# Designing a minibinder for ribosomal protein bS20

How can a protein grip a helical surface crowded with positive charge? This site on bacterial small ribosomal subunit protein bS20 is rich in arginines, which combine charged tips with long hydrocarbon stems. Glutamates, leucines and a tyrosine lie among them.

Target sequence: MANHLSALKRARQTTKRTATNRANTSSLRTQLRVLRETLEKGDKAAAEQIYRQTVSALDKAIQKGTLHENTASRYKSRLGKRVSAIK

Starting binder, 92 residues: SEEELRKEEARKRGKKLGKRIRQAIRQGVPVKDVIPLVERLGKIYIDAGVDEKDIVEDHYDALAEEYDDPESLRLIRRARRRYRRARRRAAQ

In silico complex, binder last:
Amino acid sequence: MANHLSALKRARQTTKRTATNRANTSSLRTQLRVLRETLEKGDKAAAEQIYRQTVSALDKAIQKGTLHENTASRYKSRLGKRVSAIK
Amino acid sequence: SEEELRKEEARKRGKKLGKRIRQAIRQGVPVKDVIPLVERLGKIYIDAGVDEKDIVEDHYDALAEEYDDPESLRLIRRARRRYRRARRRAAQ
Repeated sequence: MANHLSALKRARQTTKRTATNRANTSSLRTQLRVLRETLEKGDKAAAEQIYRQTVSALDKAIQKGTLHENTASRYKSRLGKRVSAIK
Repeated sequence: SEEELRKEEARKRGKKLGKRIRQAIRQGVPVKDVIPLVERLGKIYIDAGVDEKDIVEDHYDALAEEYDDPESLRLIRRARRRYRRARRRAAQ
């Protein structure tokens, strides 16, 4: 009898933690998706504008501690080169 | 001229495959089914002698962003290491 109550508590706790972690990364993922889609289309003016917004989002992620500075620097470099390569 | 034709064909194939990879991620395809596509992309560029490491690395970055559970991240890291080794061997 006590085992049913304990199992219910564990299941509830696991679901709550998963939802919280998912919410913390959503806006940076969305920004990166938009930039990569724009790069695929080859619209240089749009890509340059979105790249600036992406740099801001990466810097915010560093400040929040959700992204290491070295990782953000590599993103800026790789994506910036792709933006510059658009004719 | 024969070398330039091979590189041009590889770039065209790579662009098509890149679109397919992004579409698969958006559709929620399991990571174990997306990784082989990214590995193929890397092989296409390496075999043709086209230096597109920033594109291939960005695909691995996108995978790690979209598939962030520990098992998926381990699989992605392993595939990325295989690509980097193959790239280094081809440069020698």

All structures and binding effects here are a prediction model's plausible guesses, not measurements. Each variant is compared with the parent sequence, the best design so far. Residues belong to the binder unless marked as the target's.

## Asp68 to Asn

Loop residue Asp68 forms a salt bridge with target Arg29. What does a neutral amide do here?

Result: The ranking is essentially unchanged, and the parent sequence stays. Asn68 has no steady partner, suggesting that this bridge contributes little.

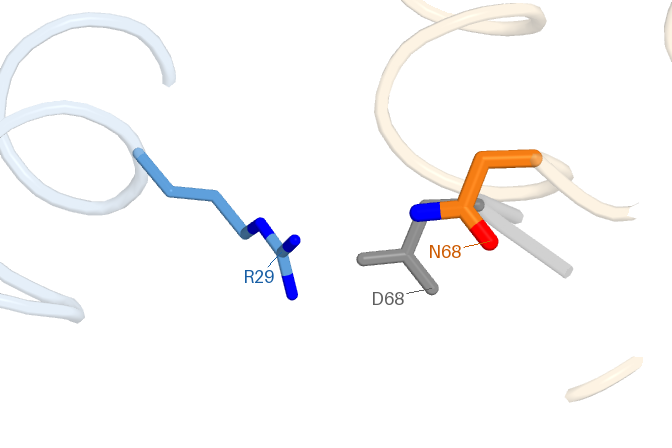
Asp68 to Asn beside target Arg29, with the old side chain gray, the new orange and the target blue. Throughout, dashed lines are the polar contacts of just the one model drawn; the text goes by what most predictions agree on, which may be fewer bonds.

## Arg26 to Lys and Ile55 to Glu

Arg26 in helix 1 pairs with target Glu37, while Ile55 in helix 3 rests against target Arg82. How do these replacements fare?

Result: The variant ranks far higher, and both are carried forward. Each position keeps its partner, but the pose shifts, bringing Asp54 against target Lys81 and Glu66 against target Arg29. The repositioning may explain the gain, though neither replacement can be credited alone.

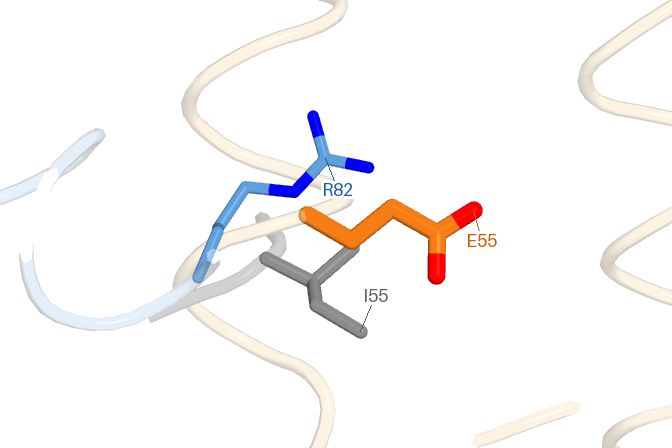
Ile55 to Glu beside target Arg82.

## Arg22 to Tyr and Arg77 to Phe

Arg22 in helix 1 forms a salt bridge with target Glu40; Arg77 in helix 4 has no steady contact. What happens with aromatic rings at both?

Result: The variant comes out behind in the prediction. In a shifted pose, Tyr22 touches target Arg36 and Glu40 and hydrogen-bonds to target Arg82, while Phe77 meets target Leu5 and Leu8. These contacts apparently do not repay what the rearrangement costs.

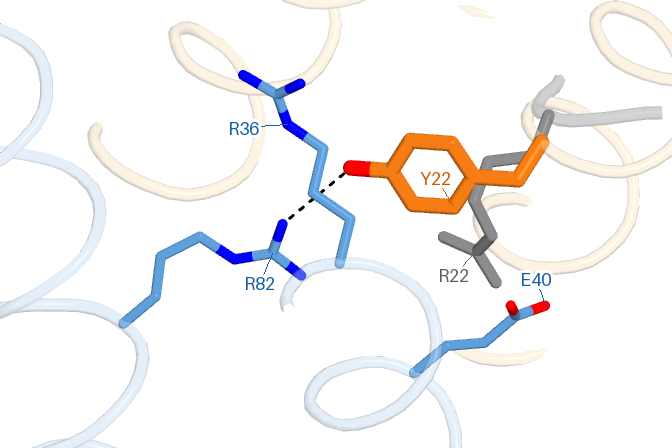
Arg22 to Tyr with target Arg36, Glu40 and Arg82.

## Glu65 to Gln

Glu65 in helix 3 pairs with target Arg36, has a backbone hydrogen bond with target Arg29, and both touches and hydrogen-bonds to target Tyr75. What follows from removing its charge?

Result: Predicted affinity is lower. Gln65 keeps these partners, but a hydrogen bond replaces the salt bridge, probably a weaker attraction in this parent sequence.

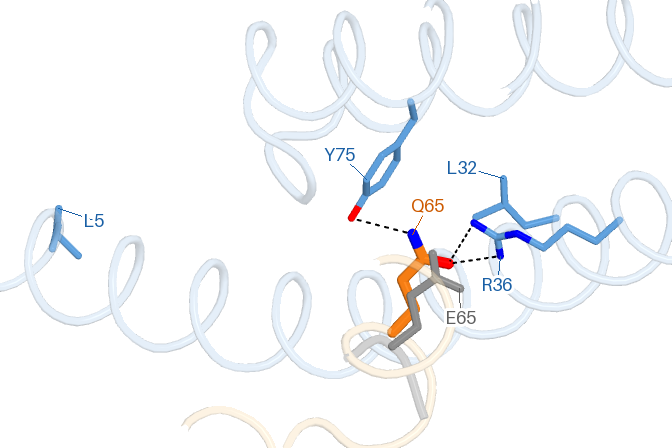
Glu65 to Gln with target Leu32, Arg36 and Tyr75.

## Ala62 to Glu and Glu65 to Val

Ala62 in helix 3 lies against target Arg36, the salt-bridge partner of Glu65. What if the acid moves to position 62 and valine takes its place?

Result: The variant ranks far worse, and the model cannot place it reliably. Crowding at 62 or lost polar bonds at 65 could be responsible.

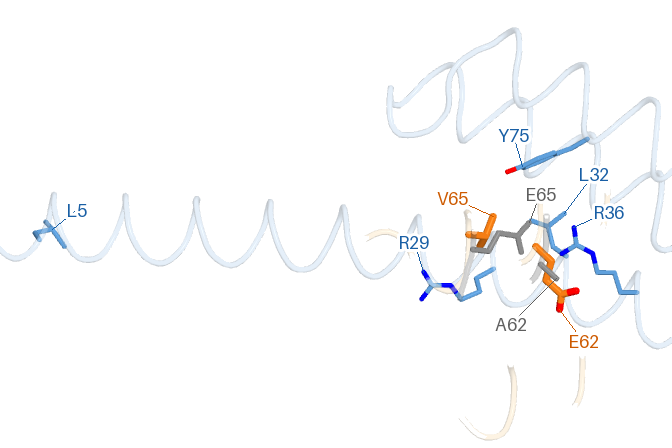
Ala62 to Glu and Glu65 to Val with target Arg29, Arg36 and Tyr75.

## Glu65 to Lys and Arg77 to Lys

Glu65 links target Arg29, Arg36 and Tyr75, whereas Arg77 lacks a steady partner. How does lysine do at both positions?

Result: The pair is computed to be strongly unfavorable, with no dependable binding geometry. Repulsion between Lys65 and target Arg36 is a likely cause, although it is not tested separately.

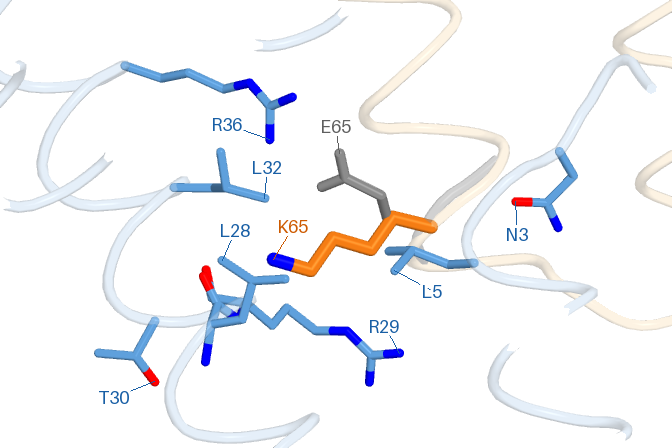
Glu65 to Lys, overlaid on the parent pose near target Arg29, Leu32 and Arg36.

## Asp61 to Thr

Asp61 in helix 3 touches target Tyr75 and forms a salt bridge with target Arg78. How does a small neutral alcohol compare?

Result: This variant ranks far lower, and its placement is uncertain. Threonine is uncharged and branched, so it probably cannot reproduce aspartate's hold on the arginine.

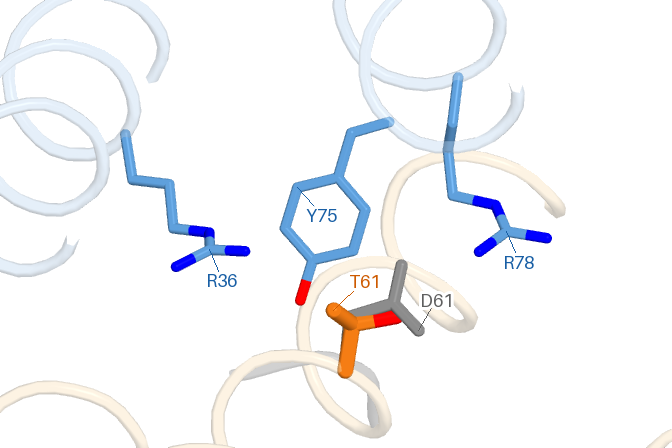
Asp61 to Thr, overlaid on the parent pose near target Arg36, Tyr75 and Arg78.

## Asp54 to Tyr

Asp54 in helix 3 rests against target Lys81. What does a large aromatic side chain do here?

Result: Predicted affinity is higher, and Tyr54 joins the parent sequence. It lies against target Arg78 and Lys81, whose long stems plausibly suit a ring. Asp58 gains contact with target Leu79 and Arg82, and Asp61 with target Arg78. Losses elsewhere include the Arg22 salt bridge and the backbone hydrogen bond between Glu65 and target Arg29.

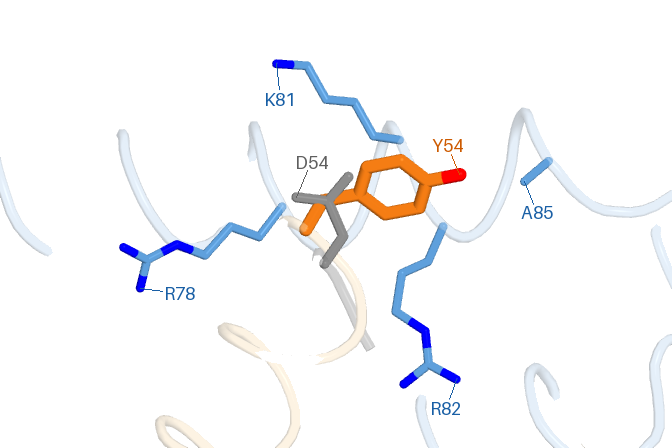
Asp54 to Tyr with target Arg78, Lys81, Arg82 and Ala85.

## Tyr54 to Glu and Glu57 to Asp

Tyr54 contacts target Arg78 and Lys81, and Glu57, a helical turn away, pairs with that same arginine. What comes of an acid at 54 and a shorter one at 57?

Result: The combination ranks worse. The pose shifts and Glu54 forms salt bridges with both target residues, but Asp57 only touches the arginine. The new bridges may not compensate for losing the ring and the bridge at 57.

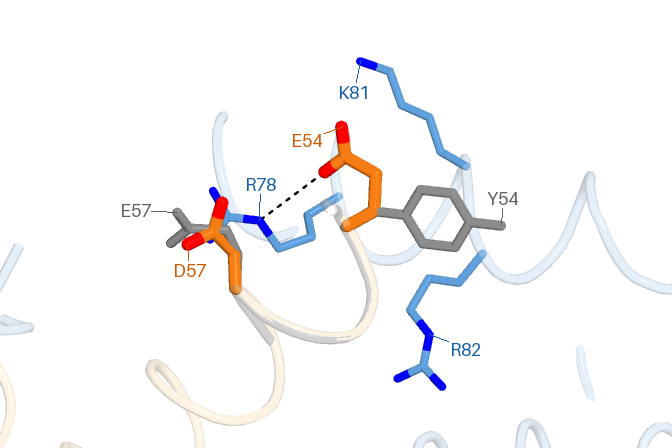
Tyr54 to Glu and Glu57 to Asp near target Arg78 and Lys81, with the old binder overlaid on the new pose.

## Arg22 to Asp

Arg22 now touches target Glu40 and the like-charged target Arg36. What is the effect of reversing its charge?

Result: Predicted affinity is far lower, and no trustworthy pose emerges. Aspartate may be too short to preserve the contacts, and target Glu40 may repel it.

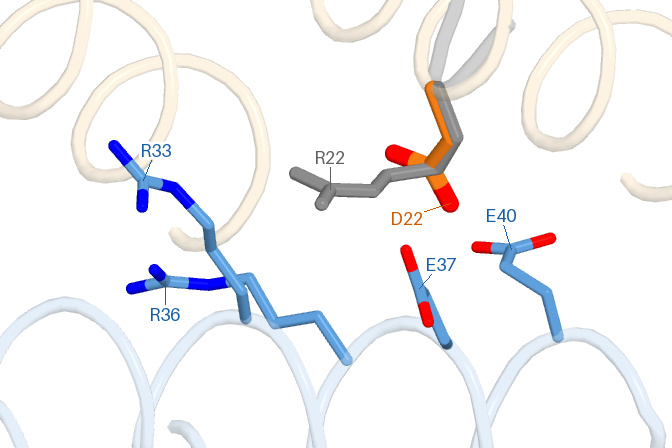
Arg22 to Asp, overlaid on the parent pose near target Arg36, Glu37 and Glu40.

## Tyr54 to Asp and Glu66 to Asn

Tyr54 lies against target Arg78 and Lys81; Glu66 in helix 3 pairs with target Arg33. How do smaller side chains compare?

Result: The variant ranks lower. Asp54 keeps both neighbors, but Asn66 loses the salt bridge and only grazes target Arg29. Asp58 also loses close packing with target Leu79 and Arg82. Either replacement could contribute.

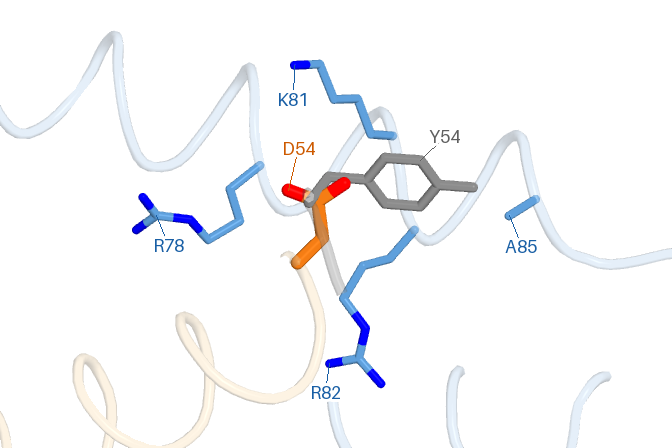
Tyr54 to Asp with target Arg78, Lys81 and Arg82.

## Glu55 to Gln and Glu57 to Asp

Glu55 touches target Arg82, and Glu57 pairs with target Arg78. What if the first is neutralized and the second shortened?

Result: Together they are computed to be unfavorable. Both positions retain their interactions, including the salt bridge, so the contacts do not explain the drop.

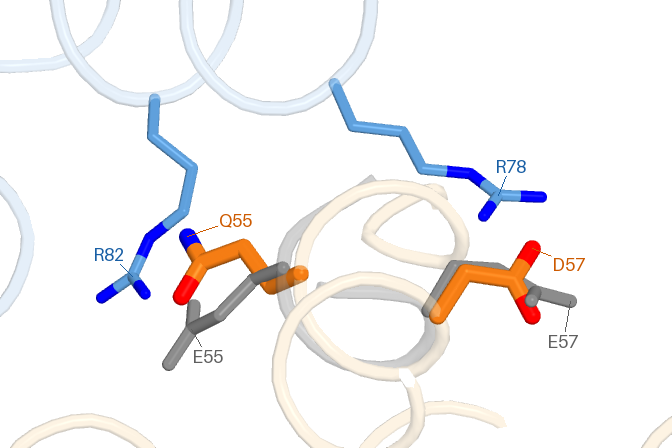
Glu55 to Gln and Glu57 to Asp with target Arg78 and Arg82.

## Glu65 to Met

Glu65 currently pairs with target Arg36 and hydrogen-bonds to target Tyr75. How does a flexible nonpolar side chain fare?

Result: It comes out far behind in the prediction. Met65 touches target Arg29 and Tyr75 and regains the backbone hydrogen bond with the former. That apparently cannot substitute for polar bonds to target Arg36 and Tyr75.

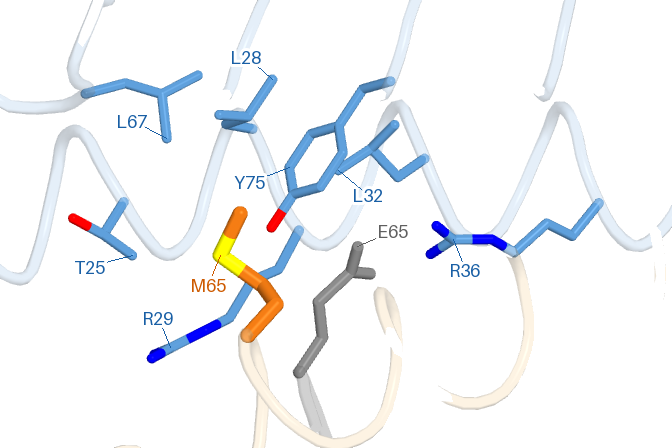
Glu65 to Met with target Arg29, Leu32, Arg36 and Tyr75.

## Glu55 to Ile and Glu65 to Gln

Glu55 rests against target Arg82, while Glu65 bonds to target Arg36 and Tyr75. What happens when both lose their charge?

Result: The variant ranks better and becomes the parent sequence. Ile55 has no steady contact. Gln65 hydrogen-bonds to target Arg36 and Tyr75, touches target Leu32 and recovers the backbone bond with target Arg29. Since Gln65 alone ranks lower in an earlier parent, its value probably depends on context, such as Tyr54 or Ile55.

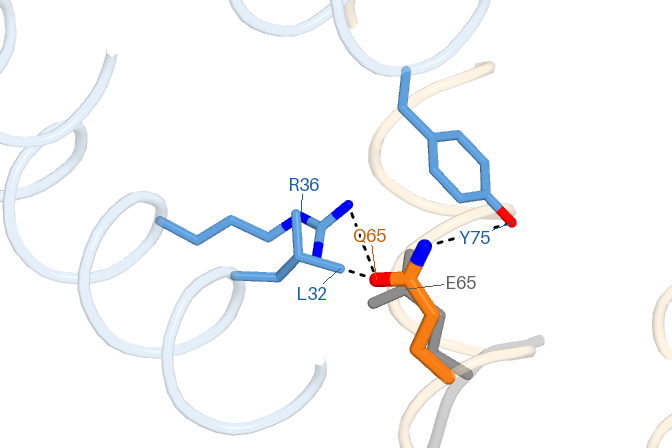
Glu65 to Gln among target Leu32, Arg36 and Tyr75.

## Glu57 to Trp and Glu66 to Asp

Glu57 and Glu66 form salt bridges with target Arg78 and Arg33, respectively. What do a bulky ring and a shorter acid bring?

Result: The pair ranks far lower. Asp66 keeps its bridge, while Trp57 touches target Arg78 without pairing with its charge. That loss is a plausible cause, though the replacements are not separated.

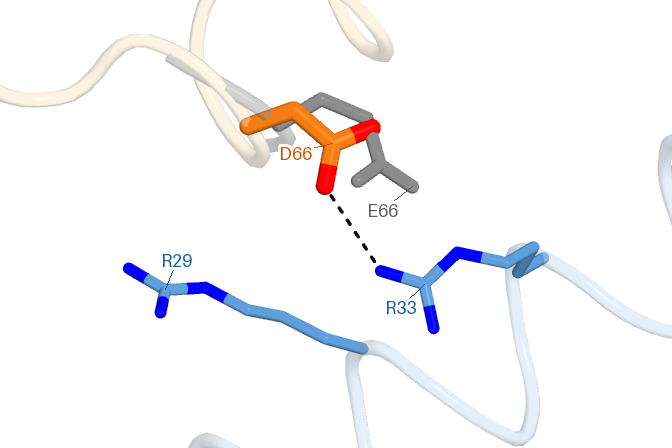
Glu66 to Asp with target Arg29 and Arg33.

## Asp61 to Glu and Asp68 to Glu

Asp61 touches target Tyr75 and pairs with target Arg78; Asp68 pairs with target Arg29. What if each grows by one carbon?

Result: The change is computed to be strongly unfavorable. Glu68 keeps its bridge, but Glu61 hydrogen-bonds to target Tyr75 and leaves target Arg78. This suggests that length matters at 61, although an effect from 68 remains possible.

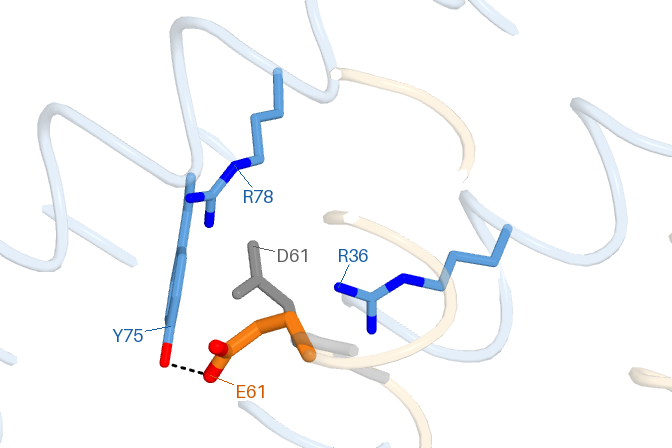
Asp61 to Glu with target Arg36, Tyr75 and Arg78.

## Asp58 to Met

Asp58 in helix 3 forms salt bridges with target Arg36 and Arg82 and touches target Leu79. How does methionine do in this mixed setting?

Result: The variant ranks far worse, with no reliable pose. A carboxylate linking arginines on two target helices is probably worth more than any nonpolar contact with the leucine.

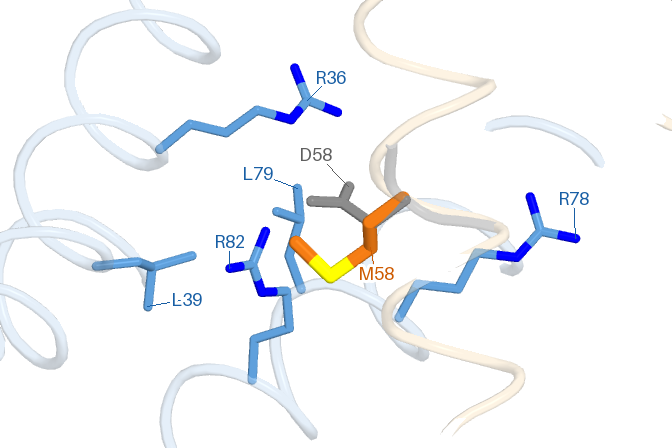
Asp58 to Met, overlaid on the parent pose near target Arg36, Leu79 and Arg82.

## What the target wants from a binder

Best design overall: SEEELRKEEARKRGKKLGKRIRQAIKQGVPVKDVIPLVERLGKIYIDAGVDEKYIVEDHYDALAQEYDDPESLRLIRRARRRYRRARRRAAQ

It ranks far higher than the start and carries Arg26 to Lys, Asp54 to Tyr and Glu65 to Gln. Position 55 is back to isoleucine.

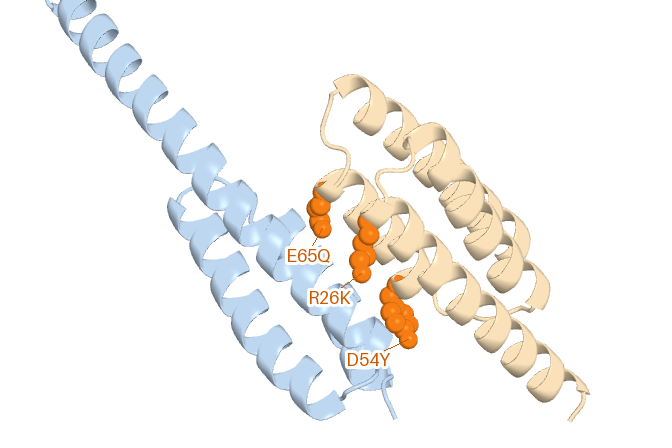
The final complex, with the target pale blue, the binder pale orange and side chains that differ from the start as orange spheres.

The predictions favor an acidic face on helix 3, with Asp58 between target Arg36 and Arg82, and Glu57 and Asp61 at target Arg78. Reach appears to matter alongside charge, since variants that shorten 57 or lengthen 61 rank lower, though each carries a second replacement. Glu66 pairs with target Arg33, while the charge at loop position 68 seems dispensable.

Beside this core, the predictions favor tyrosine at 54, against the target's long basic side chains, and glutamine or glutamate at 65, depending on context, to bond with target Arg36 and Tyr75. The best design also keeps the small Ala62 against target Arg36 and the long Arg22 against target Glu40.

They disfavor removing the acid at 58 or 61, placing a nonpolar or positive side chain at 65, and putting aspartate at 22. Even on so basic a target, negative charge is predicted to help only where it fits the local partners.